Client: The target is the flagellar protein FliJ from Fervidobacterium thailandense: MGFRLEKLLSLKIKEEEVIKHALVSIRLKISELEDEIERSEAYRNEIEQELRIGSVPGAQLSFLLYIKKLQERYIEFLKNKLSGLRSQEEKILAQYLEKRAERKSLEKLKERYVQRELLQMDRKERILIDEIALQRFVRRGERMG

The starting minibinder is: MSEKTKELLAQKAAIKALYEKGLEDLKPLSKENKESGKKGRKALDAIYNKIMESIDEDLKANQ

Folding the sequences together gives this model.
């Protein structure tokens, strides 16, 4: 009985750890992507400043507007990728919380089992003490009686 | 072929088409000013390479 409970608890601990590592991994990917989006938006803002500050010759103006458009498309691509990763992170978090709850439930069952074993050991000790006391009472009565 | 792989390959083709258009737009800039053409080509190549590397990473992860 106790061995089977321990084996199941060990399995649930391992399952929880696998999901936890997946959660950490995707959160790192999200952070890296957020940093790249920030850098890409900063570059787009530099292009916008160049367009505003100076009178730019016609060919250079046309090319800068094109580069800005391409950079904006890159930022859009990164933001769509980030949205997908955040949706996936939400699902992984839900799985983690479910596995954590399963593990905690098994730990509670293990705690109750240990408490029952301790109470049974106390009860056996009390029964033995009562049996010894009863035998001493019977022997004392034989001498008196 | 997966839906994700098809989408990524379509994005790659679209970015390549934009890059080729950018090379055509560089021709008049290079004729006007050689240094501006060099700077523009460098900027175009940098953006293109970043996008292509990101798409290629996603393609590898999907396999």
């Amino acid at each position: 009985m106790g061995f089977r409970l321990e084996k199941l608890l060990s399995l649930k601990i391992k399952e929880e750890e696998v999901i936890k590592h997946a959660l950490v991994s995707i959160r790192l990917k999200i952070s890296e992507l957020e940093d790249e989006i920030e850098r890409s938006e900063a570059y787009r803002n530099e292009i916008e400043q160049e367009l505003r500050i100076g009178s730019v010759p016609g060919a250079q103006l046309s090319f800068l507007l094109y580069i800005k458009k391409l950079q904006e498309r890159y930022i859009e691509f990164l933001k769509n990728k980030l949205s997908g990763l955040r949706s996936q992170e939400e699902k992984i978090l839900a799985q983690y919380l479910e596995k954590r709850a399963e593990r905690k439930s098994l730990e509670k069952l293990k705690e109750r089992y240990v408490q029952r074993e301790l109470l049974q050991m106390d009860r056996k000790e009390r029964i033995l003490i009562d049996e010894i006391a009863l035998q001493r009472f019977v022997r004392r009565g034989e001498r008196m009686g | 072929m997966s839906e994700k792989t098809k989408e990524l390959l379509a994005q790659k083709a679209a970015i390549k088409a934009l890059y080729e258009k950018g090379l055509e737009d560089l021709k008049p800039l290079s004729k006007e000013n050689k240094e501006s053409g060099k700077k523009g080509r460098k900027a175009l190549d940098a953006i293109y390479n970043k996008i292509m590397e990101s798409i290629d990473e996603d393609l590898k992860a999907n396999q």

Where do they meet?

Consultant: Two binder helices lie against a helical stretch of FliJ that includes Phe63, Tyr66, Ile67, Leu70, Tyr74, Phe77 and Lys81. Every structure here, and every gain, loss or tie, is computed rather than measured.

Client: The first mutant combines binder Ala43 to Leu and Lys50 to Ile. Ala43 grazes target Tyr43 and Ile67, while Lys50 grazes Glu36 and Tyr74.

Consultant: The pair is computed to be unfavorable. No reliable pose emerges, and neither mutation can be blamed individually.

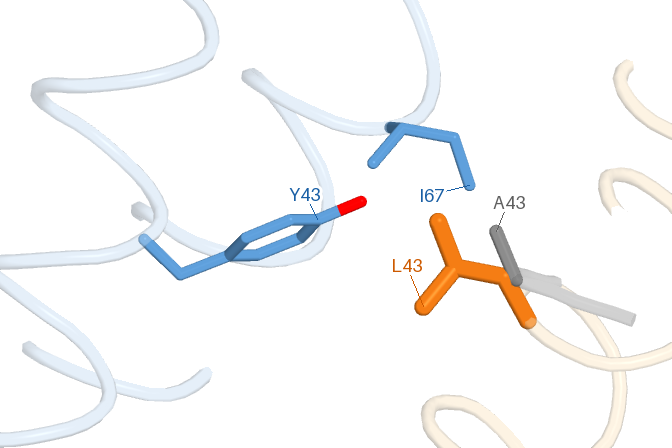
Binder Ala43 to Leu near target Tyr43 and Ile67, with the old side chain gray, the new one orange and target residues blue. Dashes in these pictures mark polar contacts in a single prediction; a bond that most other predictions lack is treated as absent in the text.

Client: What about Asp58 to Arg? The aspartate forms a salt bridge with target Lys81.

Consultant: Predicted affinity is essentially unchanged. Arginine loses the bridge and only brushes Phe77, so that charge pair seems dispensable.

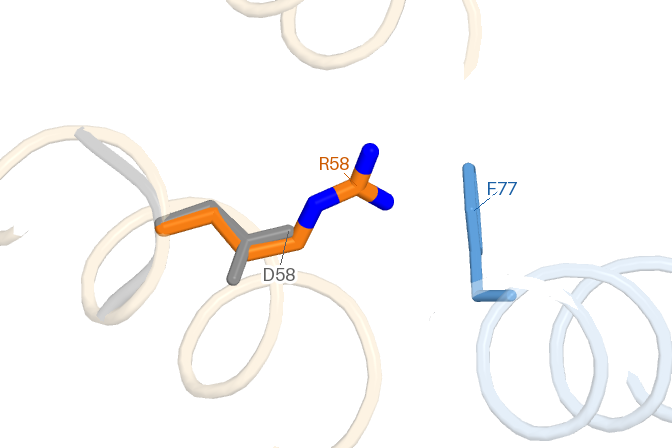
Asp58 to Arg near target Phe77, with the old binder overlaid on the new pose.

Client: And Leu18 to Lys with Asp25 to Lys? Leu18 contacts target Leu70 and Arg73, with a backbone hydrogen bond to Tyr66, which Asp25 skims.

Consultant: This mutant is predicted to bind worse and has no dependable pose. Added positive charge may suit this patch poorly.

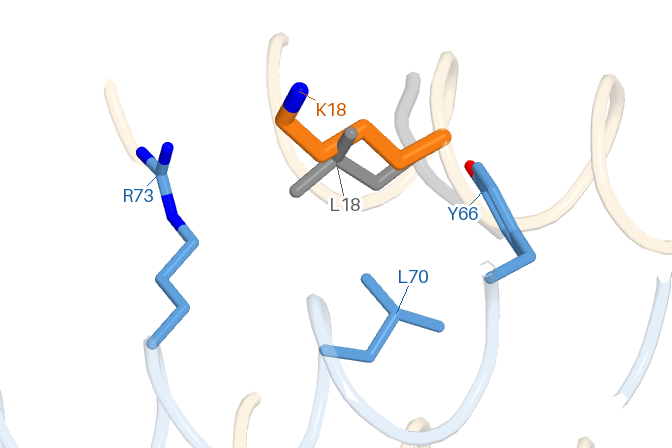
Leu18 to Lys beside target Tyr66, Leu70 and Arg73.

Client: Suppose Leu18 to Lys comes alone, at that same patch?

Consultant: Predicted affinity decreases, again without a reliable pose. Lysine probably sacrifices hydrophobic contact with Leu70 while putting a positive charge near Arg73.

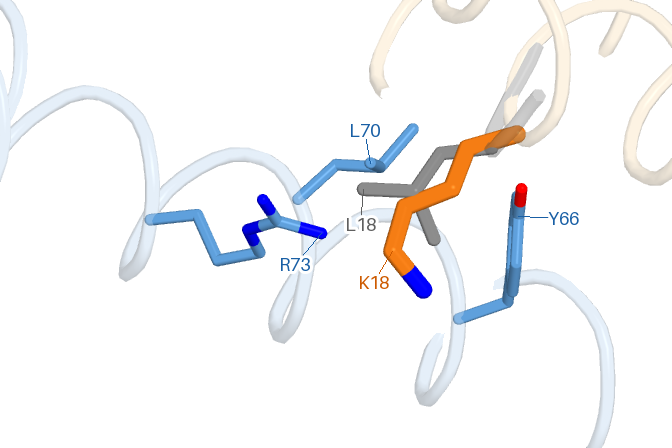
Leu18 to Lys on its own, with target Tyr66, Leu70 and Arg73.

Client: How about Lys50 to Gln, where the lysine lightly touches target Glu36 and Tyr74?

Consultant: That is computed to be unfavorable, and the pose becomes uncertain. Despite the sparse contact, lysine's attraction to Glu36 may matter.

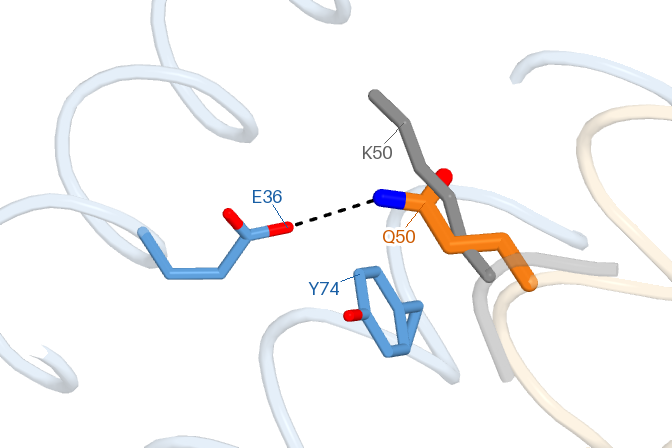
Lys50 to Gln near target Glu36 and Tyr74.

Client: Leu29 rests against target Ala59, Gln60 and Phe63. What does Leu29 to Ile do?

Consultant: The computed effect is neutral. Isoleucine reaches the same residues, apparently an even hydrophobic exchange. The starting design remains the current lead.

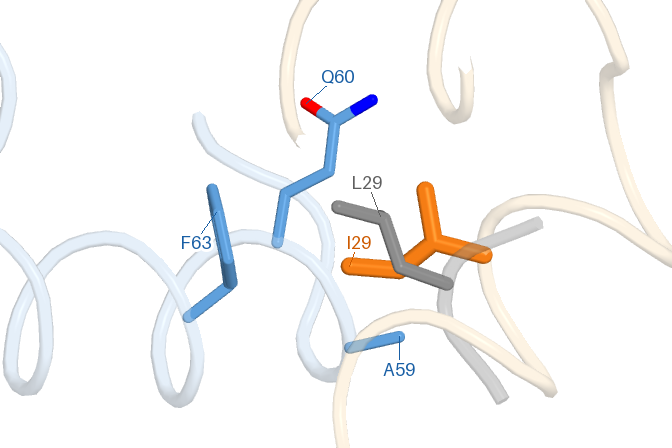
Leu29 to Ile against target Ala59, Gln60 and Phe63.

Client: Take Gln11 to Asp with Ser54 to Glu. Gln11 lies on target Phe77, and Ser54 brushes Phe77, Leu78 and Lys81.

Consultant: It is predicted to bind about equally well, and is not kept. Asp11 has no lasting contact, while Glu54 meets Phe77 and Leu78 and forms a salt bridge with Lys81. Loss and gain may cancel.

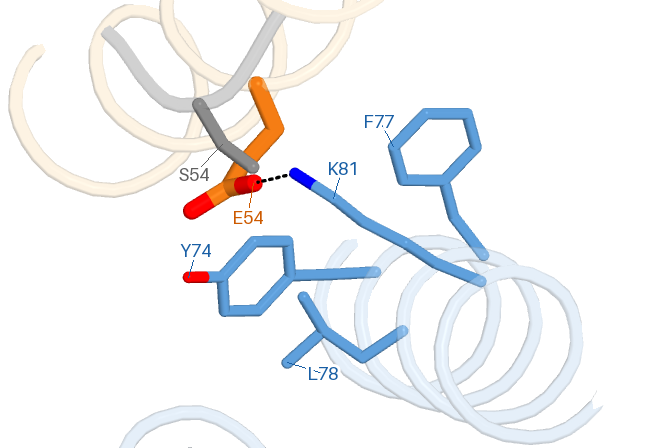
Ser54 to Glu among target Tyr74, Phe77, Leu78 and Lys81.

Client: And Ile15 to Glu with Tyr19 to Glu? Ile15 has no stable target contact, and Tyr19 just reaches Tyr66.

Consultant: Predicted affinity decreases, with no trustworthy pose. Those slight contacts don't explain it, though charges bordering a hydrophobic patch may be costly.

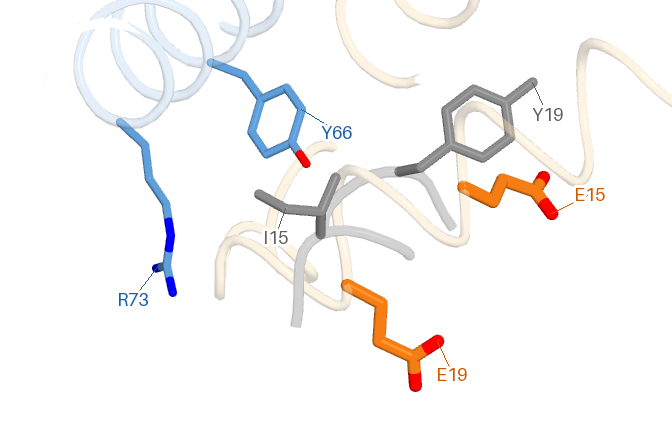
Tyr19 to Glu and Ile15 to Glu near target Tyr66 and Arg73, with the mutant overlaid on the earlier pose.

Client: What about Leu29 to Met, at the Ala59, Gln60 and Phe63 patch?

Consultant: It is predicted to bind better and becomes the current lead. Methionine keeps those partners, while binder Asp25 gains a hydrogen bond to Ser62 and Ile15 meets Arg73. A longer, flexible side chain may let the helix settle more comfortably than leucine or isoleucine does.

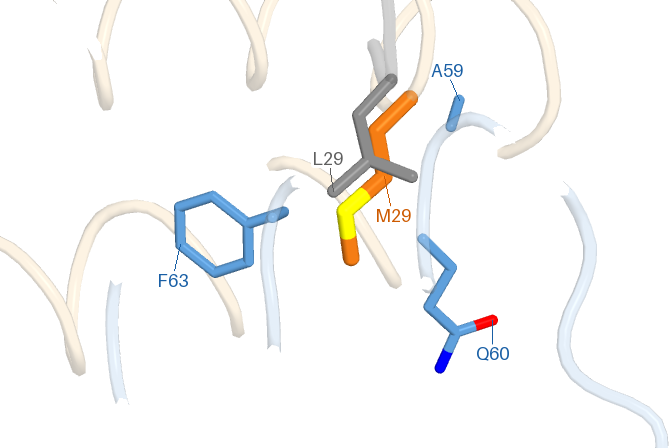
Leu29 to Met against target Ala59, Gln60 and Phe63.

Client: Now Leu44 to Arg with Ile55 to Met. Leu44 sits on target Phe63 and Ile67, and Ile55 on Phe77.

Consultant: Together they are computed to be unfavorable, leaving no convincing pose. Burying arginine against hydrophobic residues is a plausible cause, but it isn't isolated.

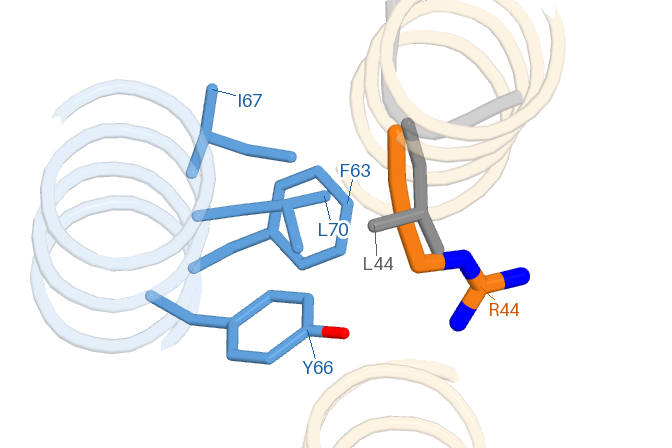
Leu44 to Arg beside target Phe63, Tyr66, Ile67 and Leu70.

Client: And Ile15 to Val with Pro28 to Glu? Ile15 now contacts target Leu70 and Arg73, and Pro28 contacts Ala59.

Consultant: Predicted affinity increases greatly, making this the current lead. Val15 keeps Leu70, Glu28 skims Ala59, and binder Asp25 gains a hydrogen bond to the Phe63 backbone. Removing proline may regularize the helix, or valine may fit better; the credit can't be divided.

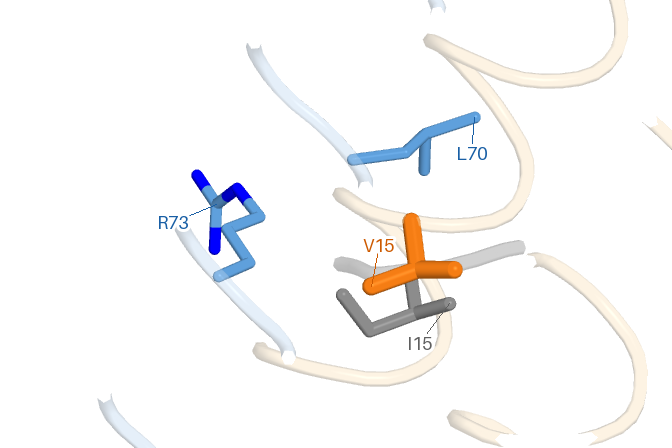
Ile15 to Val near target Leu70 and Arg73.

Client: How does Gly22 to Gln with Met29 to His fare? Gly22 grazes target Phe63 and Tyr66, while Met29 covers Ala59, Gln60 and Phe63.

Consultant: It is predicted to bind much worse, and the pose shifts. Gln22 meets Leu70 and Arg73, His29 meets Ser62 and Phe63, and binder Leu18 loses Tyr66 and Lys69. Either added bulk at 22 or a polar ring at 29 could displace the helix.

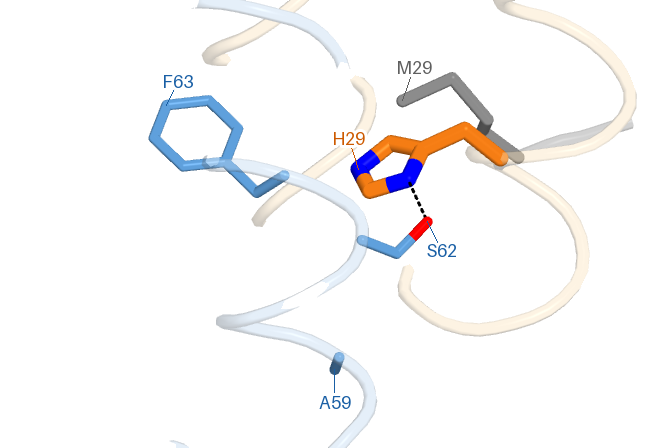
Met29 to His near target Ala59, Ser62 and Phe63, with the old binder overlaid on the new pose.

Client: Consider Leu18 to Ala with Tyr19 to Trp. Leu18 now lies against target Tyr66, Lys69 and Leu70, and Tyr19 brushes Leu70.

Consultant: The combination is computed to be strongly unfavorable, with no reliable pose. Alanine may leave a gap, and tryptophan may crowd its neighbors.

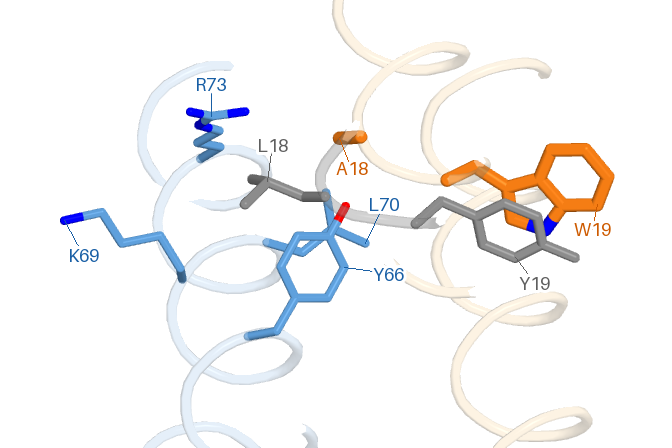
Leu18 to Ala and Tyr19 to Trp near target Tyr66, Lys69, Leu70 and Arg73.

Client: What of Leu8 to Met with Leu44 to Tyr? Leu8 skims target Phe77, and Leu44 rests on Phe63.

Consultant: Predicted affinity decreases sharply. Met8 makes no lasting contact. Tyr44 reaches Phe63, Ile67 and Leu70, but binder Val15 loses Leu70 and Asp25 loses its bond to Phe63. The larger ring may pry the interface open, though Met8 could contribute.

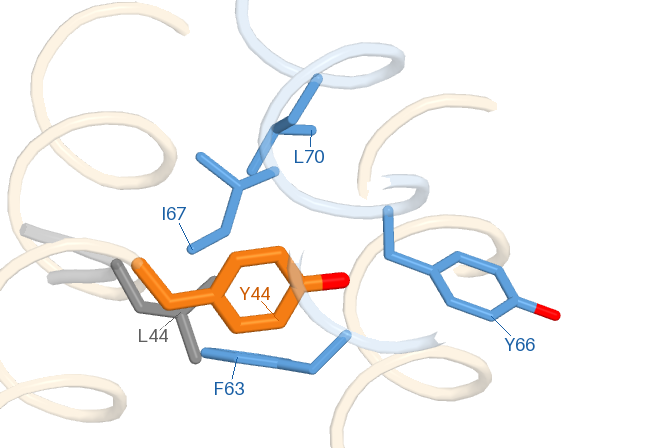
Leu44 to Tyr among target Phe63, Tyr66, Ile67 and Leu70.

Client: And Ile47 to Val with Ser54 to Ala? Ile47 touches target Leu70, Gln71 and Tyr74, and Ser54 touches Phe77.

Consultant: This pair is computed to be favorable and becomes the current lead. Val47 contacts target Tyr43, Ile67, Leu70 and Gln71, Ala54 keeps Phe77, and binder Leu44 regains Ile67. Valine may allow a closer approach, and alanine suits both a helix and an aromatic neighbor, but neither is tested alone.

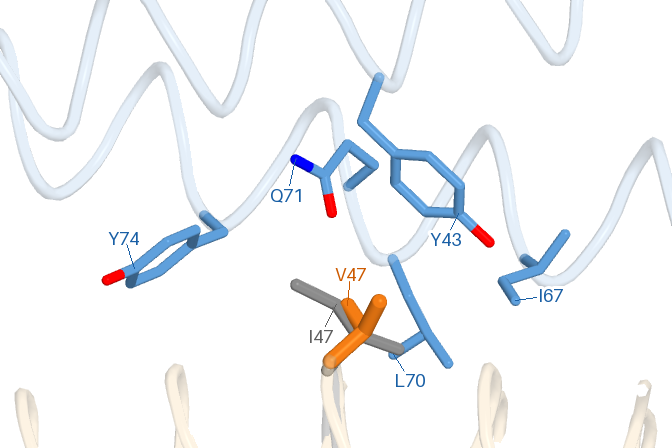
Ile47 to Val among target Tyr43, Ile67, Leu70, Gln71 and Tyr74.

Client: What does Leu44 to Asn do, given leucine's contact with target Phe63 and Ile67?

Consultant: The mutant is predicted to bind far worse. Asparagine keeps Phe63 and hydrogen-bonds to Tyr66, but loses Ile67. The new bond apparently cannot repay the lost hydrophobic packing.

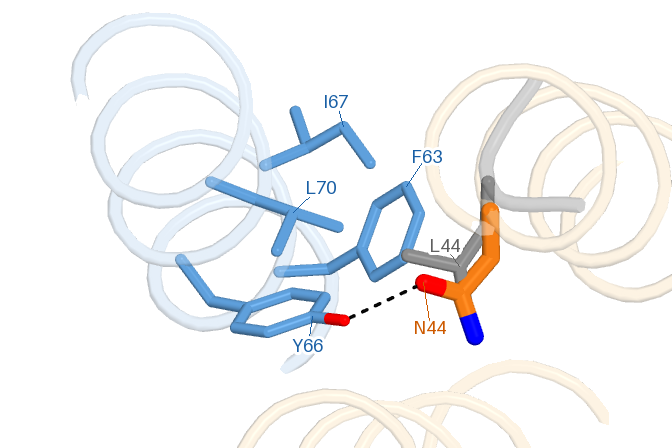
Leu44 to Asn beside target Phe63, Tyr66, Ile67 and Leu70.

Client: And Leu8 to Glu with Leu18 to Met? Leu8 now lies on target Phe77, and Leu18 on Tyr66, Lys69 and Leu70.

Consultant: Predicted affinity decreases. Glu8 only grazes Phe77, Met18 trades Tyr66 for Arg73, and binder Glu57 and Asp58 lose their salt bridges to Lys81. Poorer coverage of either aromatic ring could be responsible.

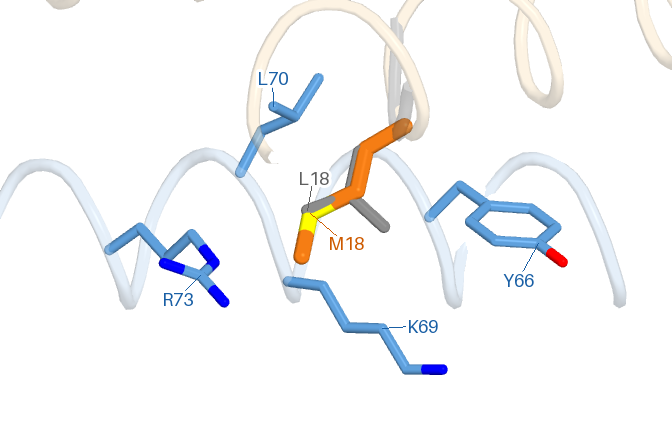
Leu18 to Met near target Tyr66, Lys69, Leu70 and Arg73.

Client: Which design comes out best?

Consultant: The one carrying Ile15 to Val, Pro28 to Glu, Leu29 to Met, Ile47 to Val and Ser54 to Ala. It is predicted to bind far better than the start, with a confidently modelled interface: MSEKTKELLAQKAAVKALYEKGLEDLKEMSKENKESGKKGRKALDAVYNKIMEAIDEDLKANQ

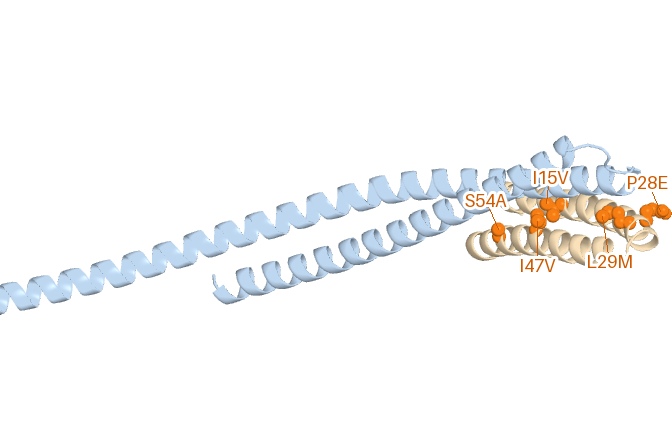
The final complex, with the target pale blue, the binder pale orange and side chains that differ from the start as orange spheres.

Client: So what does this target want from a binder?

Consultant: The predictions favor well-fitted aliphatic side chains along FliJ's hydrophobic stripe. On the binder, that means Leu18 against Tyr66 and Leu70, Met29 and Leu44 around Phe63, and Ile51 and Ile55 toward Tyr74 and Phe77. Compact Val15, Val47 and Ala54 are favored too, as is Glu28 over proline, though each arrives in a pair.

Among polar contacts, the favored design has Asp25 bonding to target Ser62 and the Phe63 backbone, and Lys50 pairing with Glu36; salt bridges to Lys81 seem less decisive. The predictions argue against lysine at 18, asparagine at 44 and glutamine at 50, and more tentatively against bulk at 22 or large side chains at 44.